Student: The target is a DUF2877 domain-containing protein from Flavonifractor.

Target sequence: MLRAGPTPPLSAARSLRRFLACAPGDGLSPLALNRVEGPFATLLVPRLEVLRRAVRAGDSTAALAAARRVAGCGPGLTPSSDDLLCGYLSQLPRSSQWADLTAGLARAAAEETNDISAALLLRAGDGLYSEDVLALIACLRHGRDGQELTACLLRVARFGSSSGYDFLTGVYFGILDACAIGGIHIGQT

Starting minibinder sequence: NIDPFIEAIIEYYEERYGPLTEEEREELRQILRKLYEEDPEDFSFKRAFEETEKVLREHGYIQ

Here is the predicted structure of the unmutated complex.
């Protein structure tokens, strides 16, 4: 189970971006390099931007609506946008309000995709990740780099055809948004 | 413009299950274009794949 911990430093996000630059060209990893490649990414990007903006603003109503529209973008049993969402959710703050929103985002997305991907999203929403993913997140949080980080990244990236890289693309955007959130509180007015 | 997305769906399934006939491809184009036109701003990815697989099952490409 993923525990509360510090947001990875931006240097970890930069290292992750460099790794994603070498990814195969059949997934969403070009988005980390500000490249929109192919028709799935073209439809996804505006929806993903709405989600990220809502999350960065602490706007739970808008974030929940946006997660539904991001889900299911890609062919197969693990659509690339769902894998990206699983990685994104891993980096959101772990306070009780943010944990509730994270689980809610997972549930909202799970309603808009196939049953197999929905199950993976719900596990991610509960902080249930593989040992390889948990090791990677710890590595990122501690600001590790070099061969240690590369080994952690490769163990996650090898999962599926593009699923591991799509997941890592989500982790990348999640780190950026968690850093931007800082001390923002959800809906406390 | 939804057409590149529709063609990408067709190409995905042709790569996995073999070439469709031109009539079957046009059937998918019409179904998916109609789906998009019902609500372009809230086009459902889930429904797009479900409707595509339904057609493929009807034609015997998918169990």
């Amino acid at each position: 189970m993923l525990r509360a911990g510090p947001t990875p430093p931006l240097s970890a996000a930069r290292s992750l971006r460099r790794f994603l630059a070498c990814a195969p060209g059949d997934g969403l990893s070009p988005l980390a390099l500000n490249r929109v490649e192919g028709p799935f990414a073209t439809l996804l990007v505006p929806r993903l931007e709405v989600l990220r903006r809502a999350v960065r603003a602490g706007d739970s109503t808008a974030a929940l609506a946006a997660a539904r529209r991001v889900a299911g973008c890609g062919p197969g049993l693990t659509p690339s946008s769902d894998d990206l969402l699983c990685g994104y959710l891993s980096q959101l703050p772990r306070s009780s309000q943010w944990a509730d929103l994270t689980a809610g985002l997972a549930r909202a997305a799970a309603e808009e995709t196939n049953d197999i991907s929905a199950a993976l999203l719900l596990r991610a929403g509960d902080g249930l990740y593989s040992e390889d993913v948990l090791a990677l997140i710890a590595c990122l949080r501690h600001g590790r780099d070099g061969q240690e980080l590369t080994a952690c990244l490769l163990r996650v990236a090898r999962f599926g055809s593009s699923s591991g890289y799509d997941f890592l693309t989500g982790v990348y955007f999640g780190i950026l948004d968690a850093c931007a959130i800082g001390g923002i509180h959800i809906g406390q007015t | 413009n939804i057409d590149p997305f529709i063609e990408a769906i067709i190409e995905y399934y042709e790569e996995r299950y073999g070439p469709l006939t031109e009539e079957e491809r046009e059937e998918l184009r019409q179904i998916l274009r109609k789906l998009y036109e019902e609500d372009p701003e809230d086009f459902s990815f889930k429904r797009a794949f479900e409707e595509t697989e339904k057609v493929l099952r009807e034609h015997g490409y998918i169990q």

All structures and binding effects here are computed predictions, with no experimental test behind them.

The first trial changes binder Ile2 to Leu, Phe5 to Leu, Phe43 to Ile and Phe45 to Met. What happens?

Tutor: The variant is predicted to bind much more weakly, so the starting design remains the parent, the best design so far. In the parent, Phe45 in the third helix nestles against target Leu43, Arg47, Gly72 and Cys73, while Phe5 in the first helix meets target Phe40 and Leu43. Binder Phe43, in a loop, makes a backbone hydrogen bond to target Arg47, and Ile2 only grazes target Leu43. The variant has no reliable pose. Lost aromatic packing is a plausible cause, but no single mutation can be blamed.

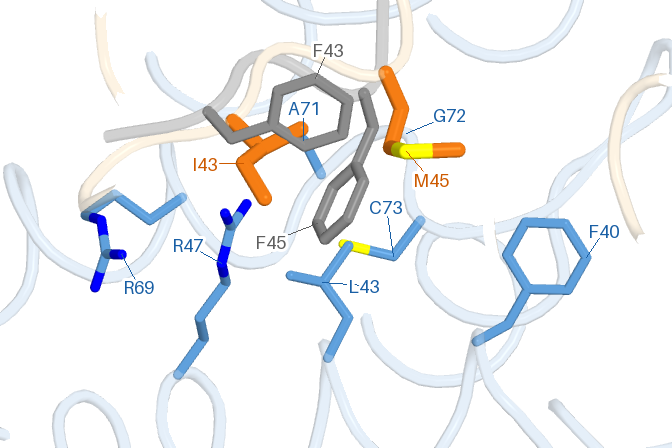
Binder Phe45 to Met and Phe43 to Ile near target Leu43, Arg47 and Cys73, with old side chains gray, new ones orange and target residues blue. In every panel, a dashed line is a polar contact in that particular model; a bond that most other predictions lack is treated as absent in the text.

Student: What about binder Ala8 to Ser with Phe45 to Tyr?

Tutor: The calculation strongly disfavors this pair. Ala8, in the first helix, originally rests against target Phe40, and Phe45 lies by target Leu43 and Cys73. Each mutation adds a hydroxyl to a nonpolar contact, which may be costly without a hydrogen-bond partner. That remains an inference, since the variant cannot be placed with confidence.

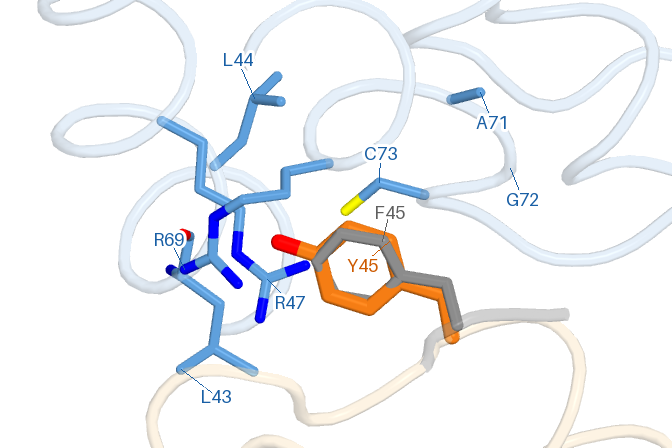
Binder Phe45 to Tyr beside target Leu43, Arg47, Gly72 and Cys73.

Student: How do Asp42 to Asn and Phe43 to Ile fare in the binder's loop?

Tutor: They are predicted to strengthen binding, and this variant becomes the parent. Asp42 forms a salt bridge with target Arg69, whereas neutral Asn42 simply packs against it. Ile43 keeps the backbone hydrogen bond to target Arg47, which needs no particular side chain. The salt bridge thus seems dispensable, although these contacts do not explain the gain.

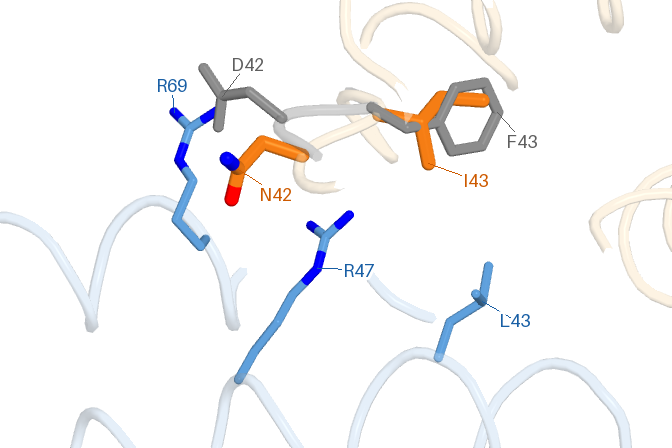
Binder Asp42 to Asn and Phe43 to Ile with target Leu43, Arg47 and Arg69.

Student: From that parent, what do Ile9 to Met and Phe45 to Leu do?

Tutor: The modelled interface deteriorates sharply, leaving no dependable pose. In the parent, Ile9 in the first helix leans on target Phe40, and Phe45 covers the patch around target Gly72 and Cys73. Both replacements are hydrophobic, which suggests that shape also matters at one or both positions.

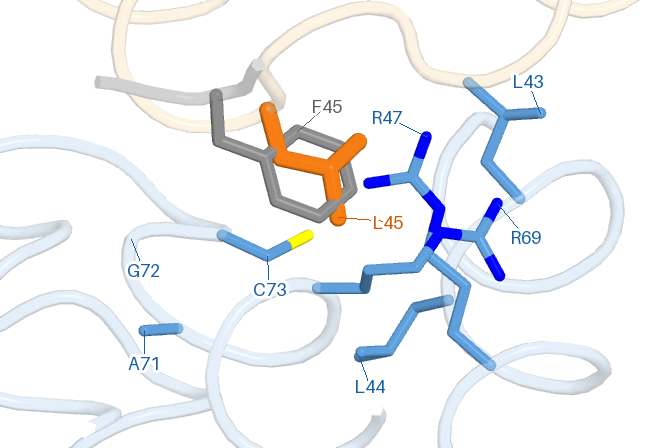
Binder Phe45 to Leu near target Leu43, Arg47, Gly72 and Cys73.

Student: The next trial takes binder Glu11, Glu24 and Glu37 each to Ala, and returns Ile43 to Phe. What is the result?

Tutor: This design is predicted to bind more tightly, and all four mutations pass into the new parent. Positions 11, 24 and 37, in the first two helices, make no lasting target contact before or after. Restored Phe43 keeps the backbone bond to target Arg47 and adds packing against target Leu43. Elsewhere, binder Pro4 gains contact with target Pro39, while Asn42 loses its packing on target Arg69. The added packing may help, as may alanine's helix preference or the reduced negative charge, but their effects cannot be separated.

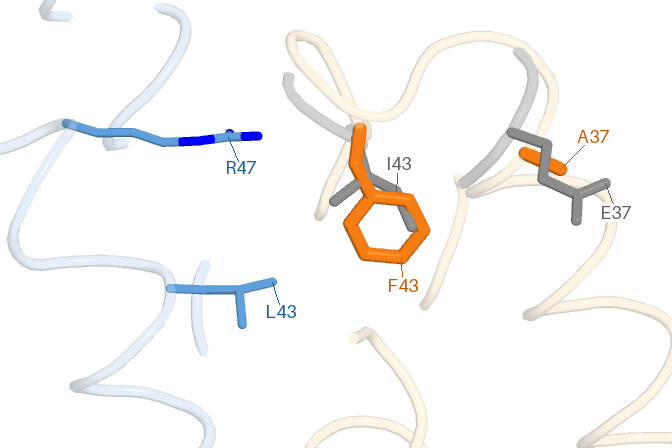
Binder Ile43 to Phe and Glu37 to Ala, shown with target Leu43 and Arg47.

Student: And binder Leu28 to Ile with Val55 to Ile?

Tutor: These are predicted to be neutral, so the parent stays. The positions lie in the second and third helices, and neither engages the target steadily with either side chain. Binder Pro4 loses its contact with target Pro39, apparently at little cost.

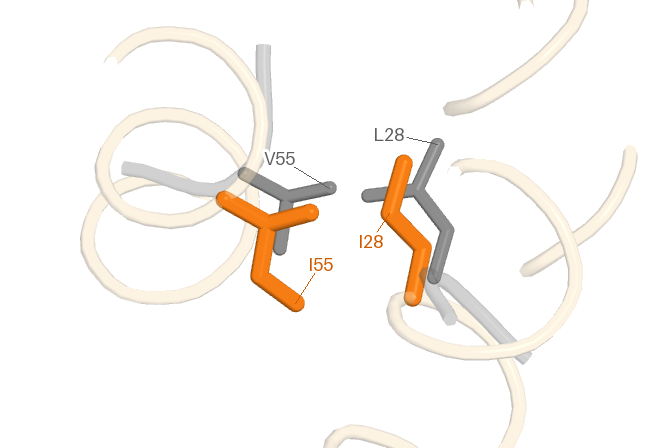
Binder Leu28 to Ile and Val55 to Ile, with no target residue near enough to draw.

Student: What follows from binder Glu41 to Lys and Phe45 to Met?

Tutor: Together they are predicted to weaken binding greatly, and no trustworthy pose emerges. The parent's loop residue Glu41 makes a backbone hydrogen bond to target Arg69. Lysine could keep that bond, but brings a positive charge near the arginine. Methionine, meanwhile, puts a flexible chain where a flat ring meets target Gly72 and Cys73. Either could contribute.

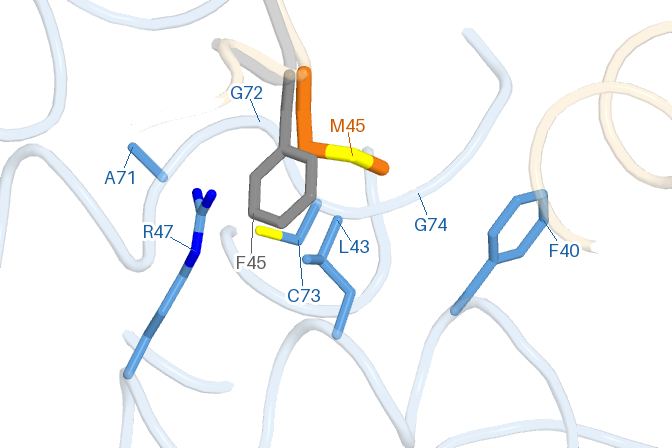
Binder Phe45 to Met among target Leu43, Arg47, Gly72 and Cys73.

Student: What if binder Phe45 to Met comes with Asn42 to Asp instead?

Tutor: That is also predicted to be strongly deleterious, again without a credible pose. Asn42 only brushes target Arg47 and Arg69 in the parent, and aspartate here is compatible with the starting design's modelled interface. Suspicion therefore falls mainly on losing the Phe45 ring and its packing.

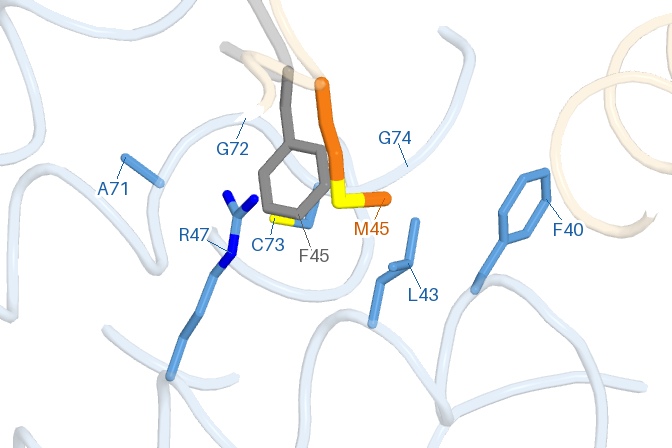
Binder Phe45 to Met beside target Leu43, Arg47 and the stretch from Ala71 to Gly74.

Student: How does the binder respond to Phe5 to Val and Lys54 to Arg?

Tutor: Predicted binding is about the same, and neither mutation is kept. Phe5 contacts target Phe40 and Leu43, while the smaller Val5 contacts Pro39 and Phe40, so it still offers a nonpolar surface to that target helix. Position 54, in the binder's third helix, has no steady contact either way. Binder Glu41 gains a backbone hydrogen bond to target Arg47 as Phe45 stops packing on that residue, and these shifts may balance out.

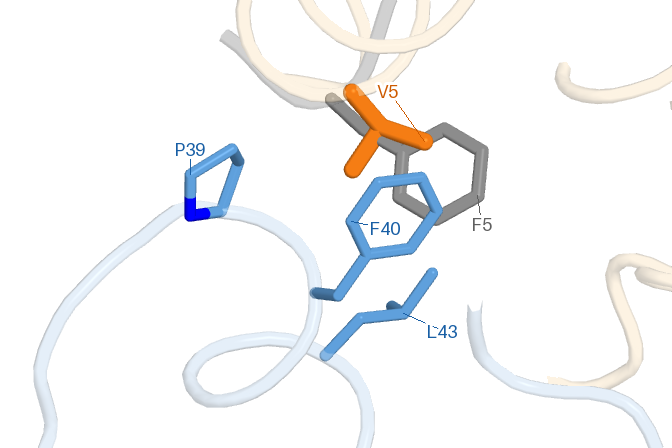
Binder Phe5 to Val next to target Pro39, Phe40 and Leu43.

Student: What about binder Tyr12 to Trp and Glu41 to Tyr?

Tutor: The calculation finds little difference, and the parent is retained. Tyr12, in the first helix, lies against target Pro75, and tryptophan extends that contact to Gly76. Tyr41 keeps the backbone bond to target Arg69, adds packing and further hydrogen bonding there, and makes a backbone bond to target Arg47. However, binder Pro4 and Ile9 lose their contacts with target Pro39 and Phe40, respectively. Gains in one place may be offset in another.

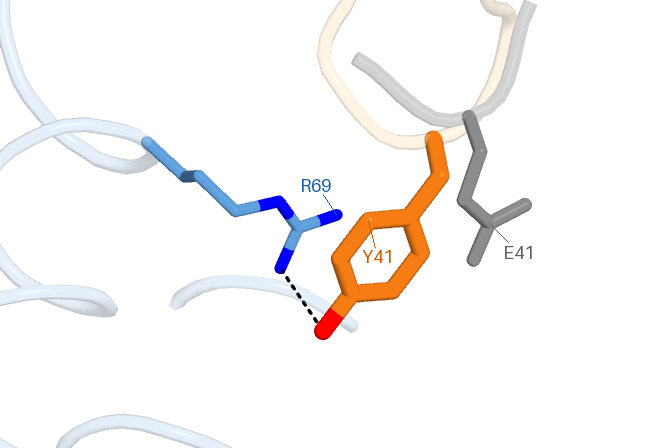
Binder Glu41 to Tyr beside target Arg69.

Student: Suppose binder Phe5 to Val is paired with Tyr12 to Gln?

Tutor: That variant is predicted to bind far more weakly, and its placement is uncertain. Val5 is tolerated alongside Arg54, which points toward Gln12 or the combination. Aromatic rings pack well on proline, and glutamine may be a poor substitute against target Pro75, especially when the Phe5 ring is also gone from target Phe40 and Leu43.

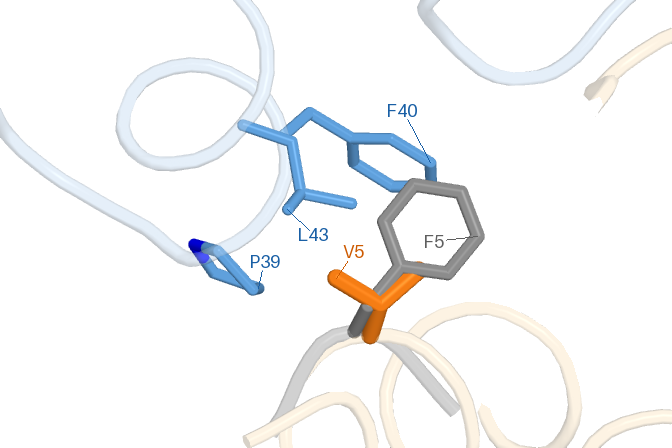
Binder Phe5 to Val with target Pro39, Phe40 and Leu43.

Student: Another trial combines binder Asn42 to Tyr, Phe43 to Met, Phe45 to Leu and Phe49 to Trp. How does it do?

Tutor: It is heavily disfavored by the calculation. Phe49, in the third helix, sits on target Gly74 and Pro75. Trp49 keeps those contacts, reaches target Phe40 and hydrogen-bonds to the backbone of Gly72 and Gly74. Tyr42 packs against target Arg69, and Leu45 touches the same residues as Phe45. Met43 retains the backbone bond to target Arg47 but loses target Leu43. Binder Pro4 also leaves target Pro39, and Glu41 loses its bond to target Arg69. The contacts alone do not explain so large a drop, though leucine may fill the Phe45 site less well.

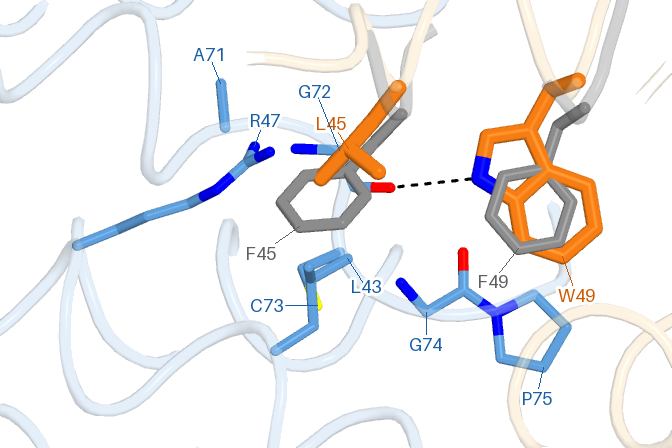
Binder Phe45 to Leu and Phe49 to Trp near target Leu43, Gly72, Gly74 and Pro75.

Student: And binder Ile9 to Val, Tyr12 to Lys, Glu41 to Lys and Phe45 to Leu?

Tutor: This set is predicted to weaken binding substantially. Val9 still meets target Phe40, Lys12 touches target Phe40 as well as Pro75, and Lys41 preserves the backbone bond to target Arg69. Leu45 loses target Arg47, and binder Lys46 loses target Thr113. With so much retained, the cause is unclear. The missing rings or the added positive charge near the target's arginines are possibilities.

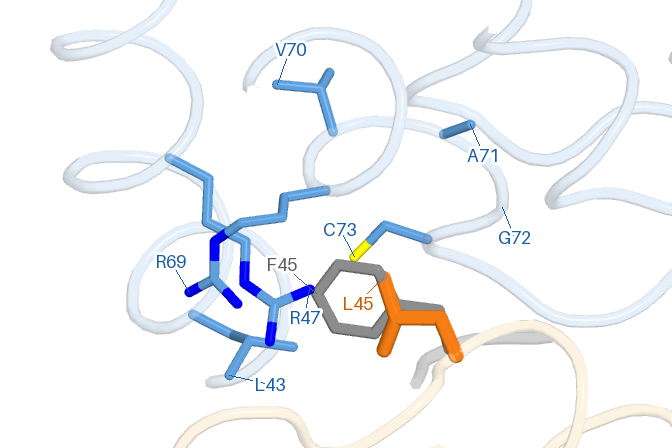
Binder Phe45 to Leu with target Leu43, Arg47, Gly72 and Cys73.

Student: What comes of binder Ile2 to Leu, Glu41 to Phe, Asn42 to His and Phe43 to Ala?

Tutor: The modelled interface deteriorates severely, with no convincing pose. Ile2 and Asn42 have only glancing contacts in the parent, but Glu41 and Phe43 make the backbone bonds to target Arg69 and Arg47. Rewriting three consecutive residues may reshape the binder's loop, and alanine offers little to pack against target Leu43. Keeping Phe45 is evidently not sufficient.

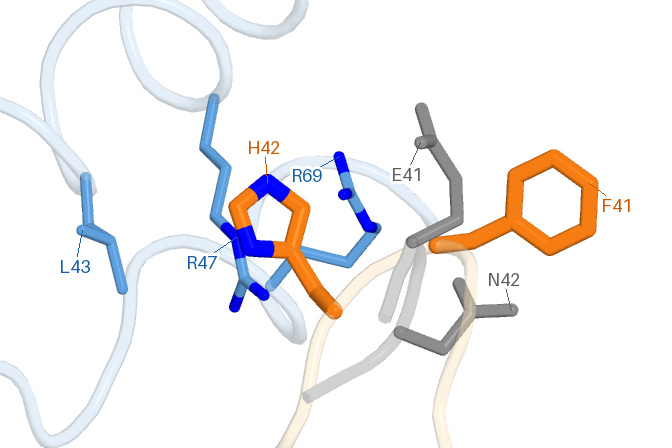
Binder Asn42 to His and Glu41 to Phe, overlaid on the parent's pose near target Leu43, Arg47 and Arg69.

Student: How about binder Ile9 to Leu, Glu41 to Ala, Phe43 to Asn and Phe49 to Ser?

Tutor: These are predicted to be highly deleterious, and the variant cannot be positioned reliably. Small polar groups replace the rings that cover target Leu43, Gly74 and Pro75, which plausibly removes useful packing. The mutations at Ile9, by target Phe40, and Glu41, by target Arg69, could also matter.

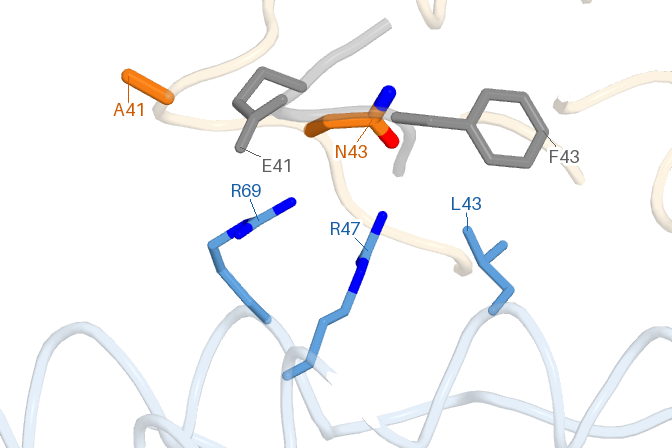
Binder Phe43 to Asn and Glu41 to Ala near target Leu43, Arg47 and Arg69.

Student: Which design comes out best overall?

Tutor: The one from the fifth trial, which is predicted to bind more tightly than the start and has a confidently modelled interface. It carries Glu11 to Ala, Glu24 to Ala, Glu37 to Ala and Asp42 to Asn, with position 43 back at Phe.

Final sequence: NIDPFIEAIIAYYEERYGPLTEEAREELRQILRKLYAEDPENFSFKRAFEETEKVLREHGYIQ

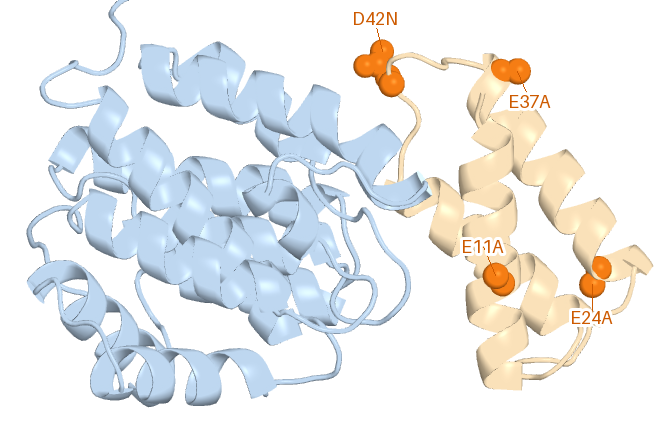
The whole final complex, with the target pale blue, the binder pale orange and side chains that differ from the start as orange spheres.

Student: So what does this target want from a binder?

Tutor: The predictions favor phenylalanine at binder position 45, against target Leu43, Arg47, Gly72 and Cys73. Every variant with Met, Leu or Tyr there is strongly disfavored, although each carries other mutations too.

They also favor a nonpolar face, made of binder Pro4, Phe5, Ala8 and Ile9, around target Pro39 and Phe40, with valine tolerable at 5 in one setting. Target Pro75 appears to suit aromatic partners: Tyr or Trp at binder position 12, and Phe at 49. Binder Lys46 hydrogen-bonds to the backbone of target Glu111 and packs on Glu112 and Thr113, but is never varied.

In the binder's loop, the favored designs keep backbone bonds from 41 and 43 to target Arg69 and Arg47, with Asn at 42 and Phe or Ile at 43. The predictions argue against trading interface rings for polar side chains, rewriting the loop wholesale, or assuming that extra contacts make a better design.